The target is protein YffB from Pseudomonadota.

Target sequence: MIRIYGIRNCDSMKKAFAWLDAHDVTYEFHDYKKHGIEPATLTRWLTRAARSELINTRGTTWRKLNDTDKTIDNDADAVALMAAHPSLIKRPVIDTEEGVLLVGFDAARYATALRGGQGE

Starting nanobody, numbered sequentially along the chain: EVQLLESGGGLVQPGGSLRLSCAASGFRVSYQPMSWVRQAPGKGPEWVSGITPGRDKTYYADSVQGRFTISRDNSKNTLYLQMNSLRAEDTAVYYCARFKYFNNGGEFNLDAIRSRGQGTLVTVSS

Structure prediction before any mutation:
Amino acid sequence: MIRIYGIRNCDSMKKAFAWLDAHDVTYEFHDYKKHGIEPATLTRWLTRAARSELINTRGTTWRKLNDTDKTIDNDADAVALMAAHPSLIKRPVIDTEEGVLLVGFDAARYATALRGGQGE
Amino acid sequence: EVQLLESGGGLVQPGGSLRLSCAASGFRVSYQPMSWVRQAPGKGPEWVSGITPGRDKTYYADSVQGRFTISRDNSKNTLYLQMNSLRAEDTAVYYCARFKYFNNGGEFNLDAIRSRGQGTLVTVSS
């Protein structure tokens, strides 16, 4: 099972959904705004991705944080921040049962990682 | 070619039971989000029940919860709907459908239907 995480009305999400549909890849969608994100999920992602790969520091949510919140000393701080402010999490995120983690949309990376193994 | 063939519909009295079957070919029901969708005369389509790939997690519309049971037999590539305690408002054409995706929490958006069969009529006489 492939899970895709994000916010539905984002350009990168639309590109990811279009790619998945065009390649007949079945998925479960997790909406950050509707469901938030479990700290355990974020902790698992940080075993496979750097904090800088997951946290979006270029948006208004980041700019509105105080200096204490922006000081991330460890993974636990990063998990707490992202769980409190899911809009800080980059999107899309693809998480597979096989342990593949893809952050951001890239058609070449999707093609390499998401070939139709679910149909086999 | 993908095909979905529903069967098991018929006339039944209120309080009765029916079991619907959906024989699939051209794909494996175990690999797809699958649902039963019904359409009552003069009404729009209504999602009834769904089952997810792999773990067979099942979901039900409030109107059928506790009365209907969705299941699948992977060796026969067949989806089932056991309908108990039938009511007049259950009268509809029932369709087996496979989906492109589902939303977290078991939400099956009808716009995500990839294919469906021609349906089987269930009539619950009052």
């Amino acid at each position: 099972m492939i899970r895709i995480y994000g916010i539905r009305n984002c350009d990168s999400m639309k590109k990811a959904f279009a790619w998945l549909d065009a390649h007949d890849v079945t998925y479960e969608f997790h909406d950050y705004k509707k469901h938030g994100i479990e700290p355990a999920t974020l902790t698992r992602w940080l075993t496979r991705a750097a904090r800088s790969e997951l946290i979006n520091t270029r948006g208004t949510t980041w700019r509105k944080l105080n200096d204490t919140d922006k000081t991330i000393d460890n993974d636990a701080d990063a998990v707490a921040l992202m769980a409190a402010h899911p809009s800080l999490i980059k999107r899309p995120v693809i998480d597979t049962e096989e342990g593949v983690l893809l952050v951001g949309f890239d058609a070449a990376r999707y093609a390499t990682a998401l070939r139709g193994g679910q149909g086999e | 070619e993908v095909q979905l063939l529903e069967s098991g519909g018929g006339l039944v009295q209120p309080g009765g039971s029916l079991r619907l079957s959906c024989a699939a070919s051209g794909f494996r029901v175990s690999y797809q989000p699958m649902s039963w969708v019904r359409q009552a005369p003069g009404k729009g389509p209504e999602w009834v029940s769904g089952i997810t790939p792999g773990r067979d997690k099942t979901y039900y519309a409030d109107s059928v919860q506790g009365r209907f049971t969705i299941s699948r037999d992977n060796s026969k590539n067949t989806l089932y709907l056991q309908m108990n305690s039938l009511r007049a408002e259950d009268t509809a054409v029932y369709y087996c459908a496979r989906f492109k995706y589902f939303n977290n929490g078991g939400e099956f958006n009808l716009d995500a239907i990839r294919s469906r069969g021609q349906g089987t009529l269930v009539t619950v006489s009052s």

All structures and effects on binding come from predicting and scoring complexes, not from measurement.

The first mutant, N103W+G105R, is far inferior by the score to the starting design, which remains the template. In CDR3, Asn103 hydrogen-bonds to target Arg8, while Gly105 has no steady partner. The mutant cannot be placed reliably on the target; the added bulk may be responsible, but neither edit is isolated.

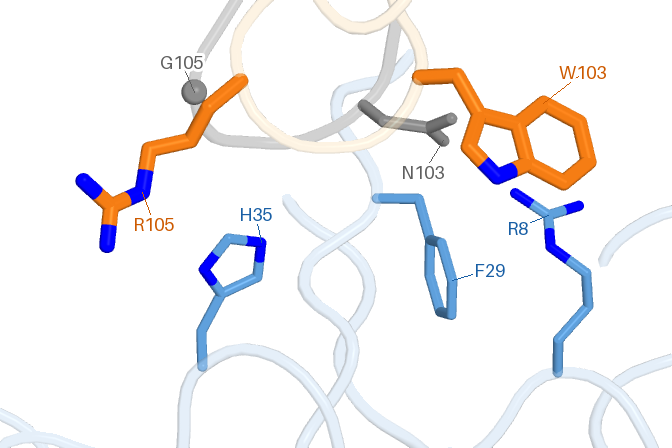
N103W+G105R laid onto the template's pose, with old side chains gray, new ones orange and target Arg8, Phe29 and His35 blue. Here and below, any dashes link polar atoms that lie close in one sampled model; the discussion ignores those that don't recur across predictions.

N104L+R114S is predicted to weaken binding greatly. In the template, Asn104 hydrogen-bonds to target His30 and the Phe29 backbone, and Arg114 forms a salt bridge with target Asp24. The edits remove a polar amide and a positive charge together, and no dependable binding mode emerges.

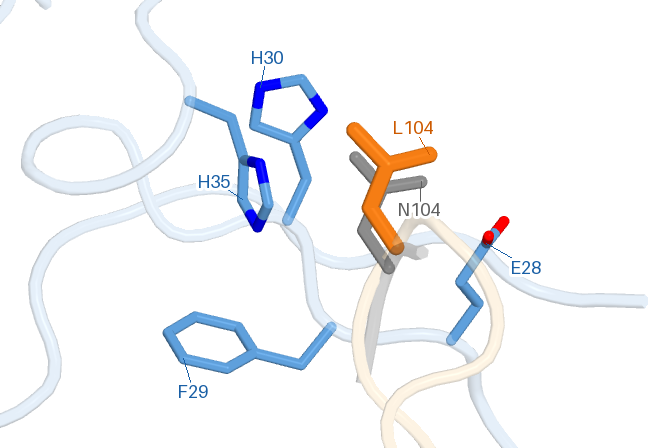
N104L beside target Glu28, Phe29, His30 and His35.

N104S gives a large predicted gain and becomes the template. Ser104 gives up the hydrogen bond to target His30 but still rests against it and keeps the backbone pairing with Phe29. It adds hydrogen bonds to target Glu28, the Phe29 backbone and, through its own backbone, His35. The shorter polar side chain probably lets CDR3 settle closer to this strand.

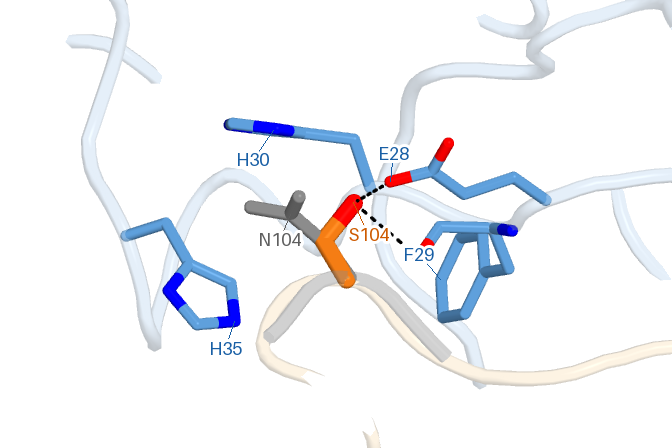
N104S with target Glu28, Phe29, His30 and His35.

Q32Y leaves the score essentially unchanged and is not adopted. This CDR1 position trades a hydrogen bond to target Thr26 for one to Asp24, and the tyrosine lies against both loop residues. The binder's Lys100 backbone picks up a bond to Thr26, so the exchanges may roughly cancel.

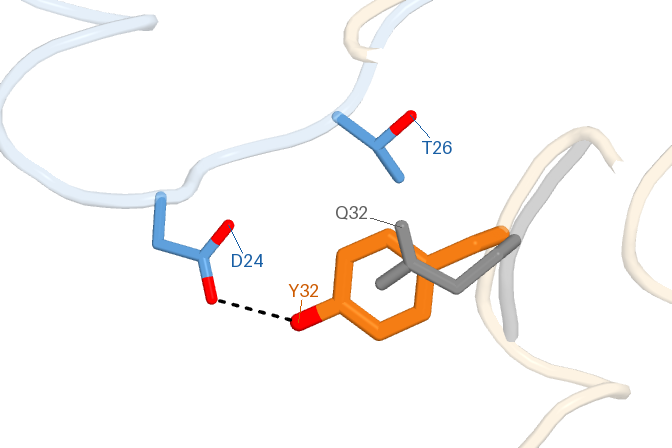
Q32Y with target Asp24 and Thr26.

With P53A+F102M, the modelled interface deteriorates sharply. Met102 preserves the backbone bonds to target Tyr27 and Phe29 and the packing against Glu28, but Ala53 in CDR2 only grazes target Met1, on which proline rested. Binder Arg55 gains a salt bridge to target Glu28 while approaching the like-charged Arg3. Lost packing and repulsion could both contribute.

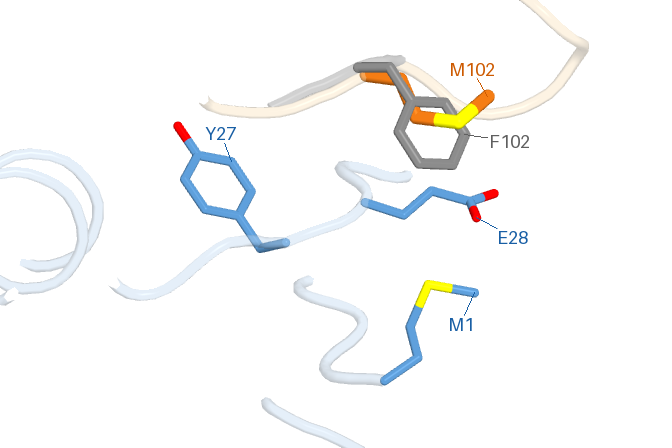
F102M with target Met1, Tyr27 and Glu28.

Y31K+D56G outperforms the template in silico, and both edits are carried forward. Lys31 in CDR1, like the tyrosine before it, only brushes target Thr26, and position 56 in CDR2 has no stable contact in either form. The contacts do not explain the gain.

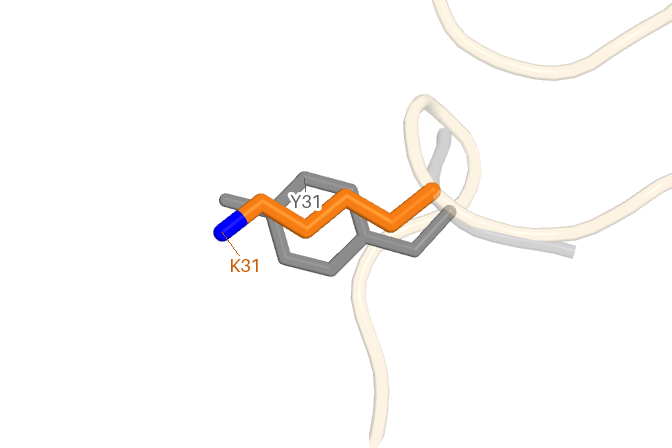
Y31K, with no target residue near enough to be drawn.

N103W alone produces a large predicted loss. It removes the amide that hydrogen-bonds to target Arg8, and the mutant's placement becomes uncertain. This edit is thus sufficient to disrupt the model, perhaps because the site beside the Arg8 loop suits a small polar group better than a bulky indole.

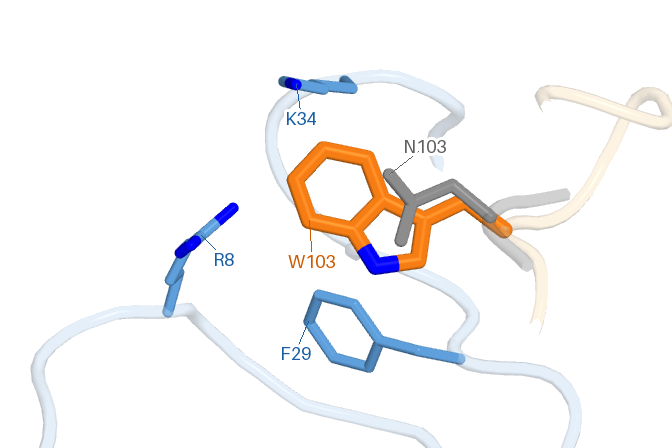
N103W near target Arg8, Phe29 and Lys34.

P53W+F102V underperforms by a wide margin in silico. Trp53 extends beyond proline's contact with target Met1 to Thr26, Tyr27 and Glu28. Val102 retains the backbone bonds and the packing against target Glu28, but no longer reaches Met1. Broader contact at 53 may fail to replace the phenyl ring, or may itself crowd the site.

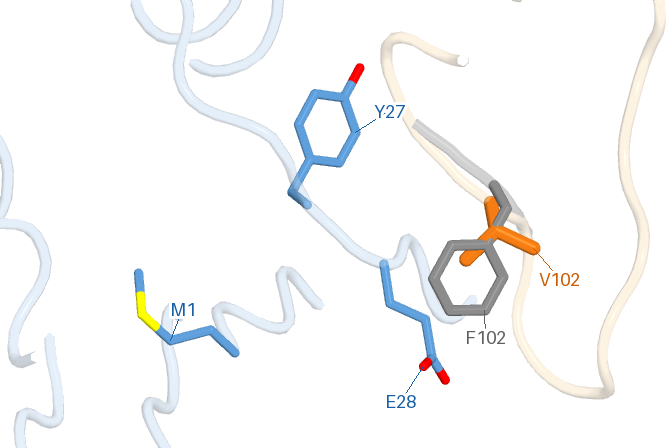
F102V with target Met1, Tyr27 and Glu28.

S104W+E107N is far inferior by the score. The edits remove the small hydroxyl side chain bonded to the target strand and the charge that pairs with target Lys34. No reliable complex is obtained, so crowding at 104 and loss of the salt bridge are plausible causes that cannot be separated.

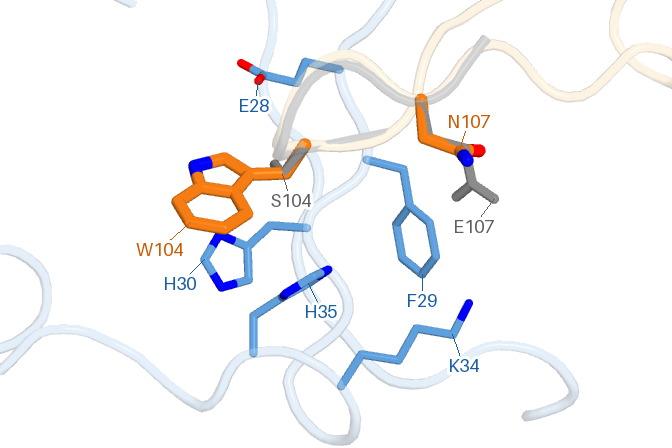
S104W+E107N with target Glu28, Phe29, His30, Lys34 and His35.

E107H+N109T is predicted to weaken binding. The salt bridge from Glu107 to Lys34, on a target helix, gives way to a marginal contact between His107 and target His35. Binder position 109 has no steady partner before or after, making the lost charge pair the likelier explanation, though it is not isolated.

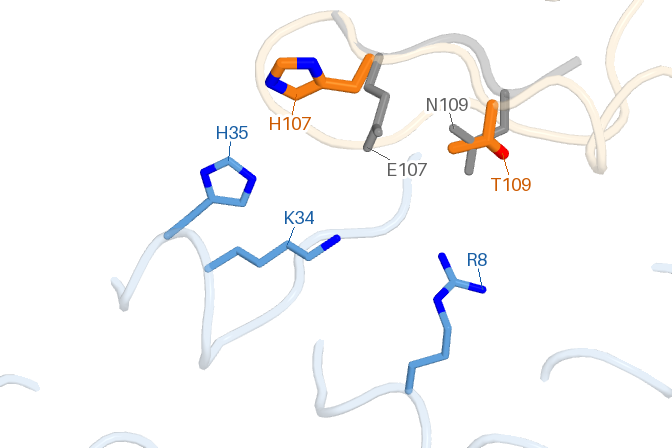
E107H+N109T with target Arg8, Lys34 and His35.

For K100M+N103Y, the predicted loss is large. Lys100 lightly touches target Asp21, Val25, Thr26 and Tyr27 in the template, and Asn103 bonds to target Arg8; the mutant has no trustworthy placement. The result fits a poor tolerance for aromatic rings at 103, although removing the lysine's charge may also matter.

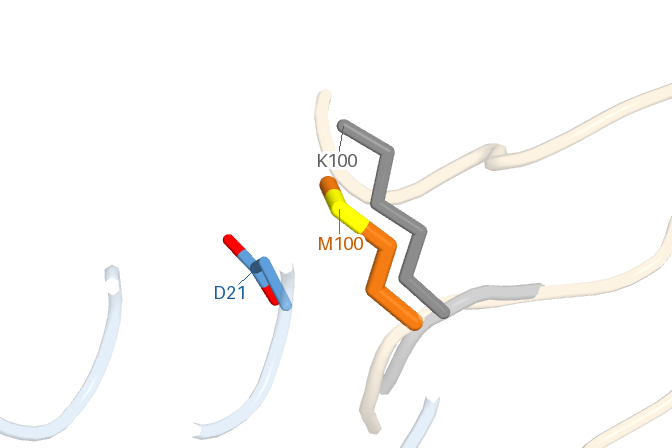
K100M beside target Asp21.

K31V+K100S underperforms the template in silico. Val31 loses the faint contact with target Thr26, while Ser100 replaces several glancing contacts with a backbone hydrogen bond to target Tyr27. The contacts offer no clear explanation, although removing a positive charge near target Asp21 may be costly.

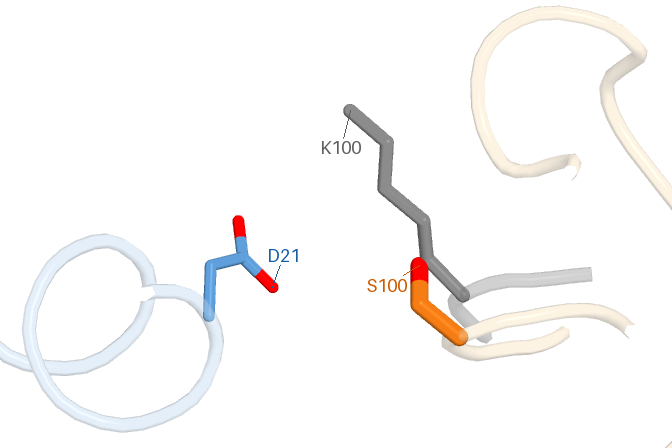
K100S beside target Asp21.

With Q32Y+P33L, the modelled interface improves, and this mutant becomes the template. Tyr32 again shifts its hydrogen bond from target Thr26 to Asp24, while Leu33 takes over proline's packing on Thr26. Binder Arg98 gains a salt bridge to target Asp24, and Arg114 a hydrogen bond to the target's Asp21 backbone. Because Q32Y alone is neutral on an earlier template, the gain plausibly depends on Leu33 or on the combination.

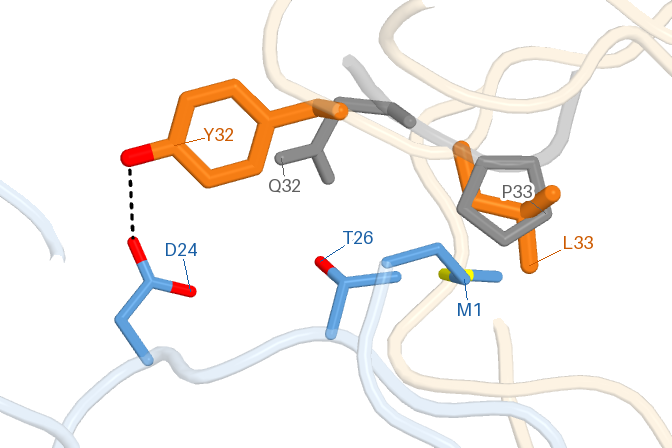
Q32Y+P33L with target Met1, Asp24 and Thr26.

Y101L+N103W is predicted to weaken binding severely. It removes both the ring that lies against target Tyr27 and the amide that bonds to target Arg8, leaving the complex poorly defined. N103W is already damaging alone, so little can be inferred about Leu101.

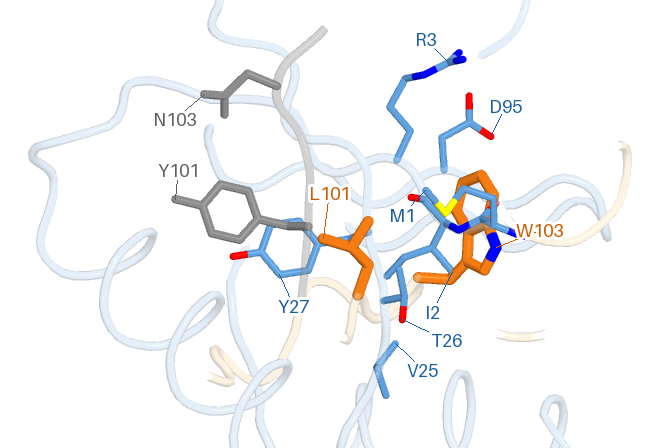
Y101L+N103W laid onto the template's pose, with target residues including Val25, Thr26 and Tyr27.

L33I+F102M scores about level with the template, which is kept. Ile33 contacts target Met1 instead of Thr26, and Met102 reproduces phenylalanine's backbone bonds and its packing on target Met1 and Glu28. Elsewhere, Lys31 reaches target Glu120 and Ser104 bonds to target His30, while Lys100 loses a salt bridge to target Asp21. Methionine appears tolerable here, suggesting that the P53A+F102M loss involves Ala53 or that mutant's context.

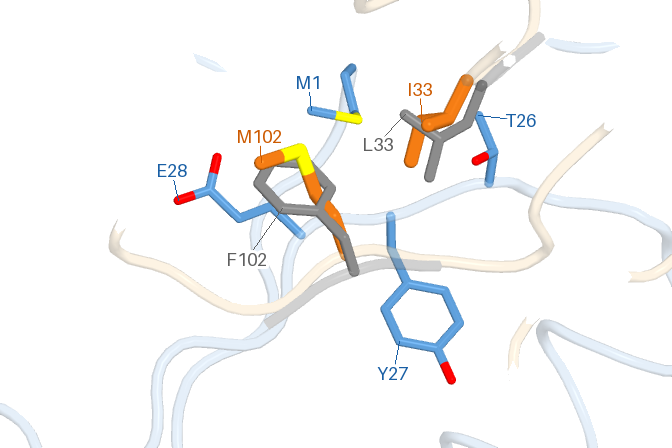
L33I+F102M with target Met1, Thr26, Tyr27 and Glu28.

The best design overall carries Y31K+Q32Y+P33L+D56G+N104S. It is far superior to the start by the score, and its interface is predicted with confidence.

Final sequence: EVQLLESGGGLVQPGGSLRLSCAASGFRVSKYLMSWVRQAPGKGPEWVSGITPGRGKTYYADSVQGRFTISRDNSKNTLYLQMNSLRAEDTAVYYCARFKYFNSGGEFNLDAIRSRGQGTLVTVSS

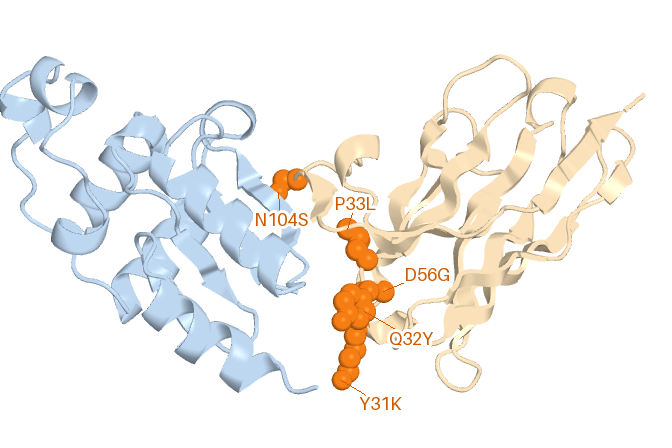
The final complex, with the target pale blue, the binder pale orange and side chains that differ from the start as orange spheres.

Against this target, the predictions favor a CDR3 whose backbone at positions 100, 102 and 104 pairs with the target strand at Tyr27 and Phe29. Along that stretch they favor a small hydroxyl side chain at 104, asparagine at 103 facing target Arg8, and a hydrophobic residue at 102 long enough to reach target Met1, such as phenylalanine or, in some contexts, methionine. Binder Tyr101, Pro53 and the Tyr32 and Leu33 pair supply the surrounding packing.

The favored charges complement the target's: Glu107 meets target Lys34, while Arg98, Lys100 and Arg114 face the acidic patch formed by target Asp21 and Asp24. The clearest thing to avoid is tryptophan at 103. On the less direct evidence of paired edits, the predictions also disfavor tyrosine at 103, bulky hydrophobic residues at 104, replacement of Pro53, valine at 102 and removal of the complementary charges.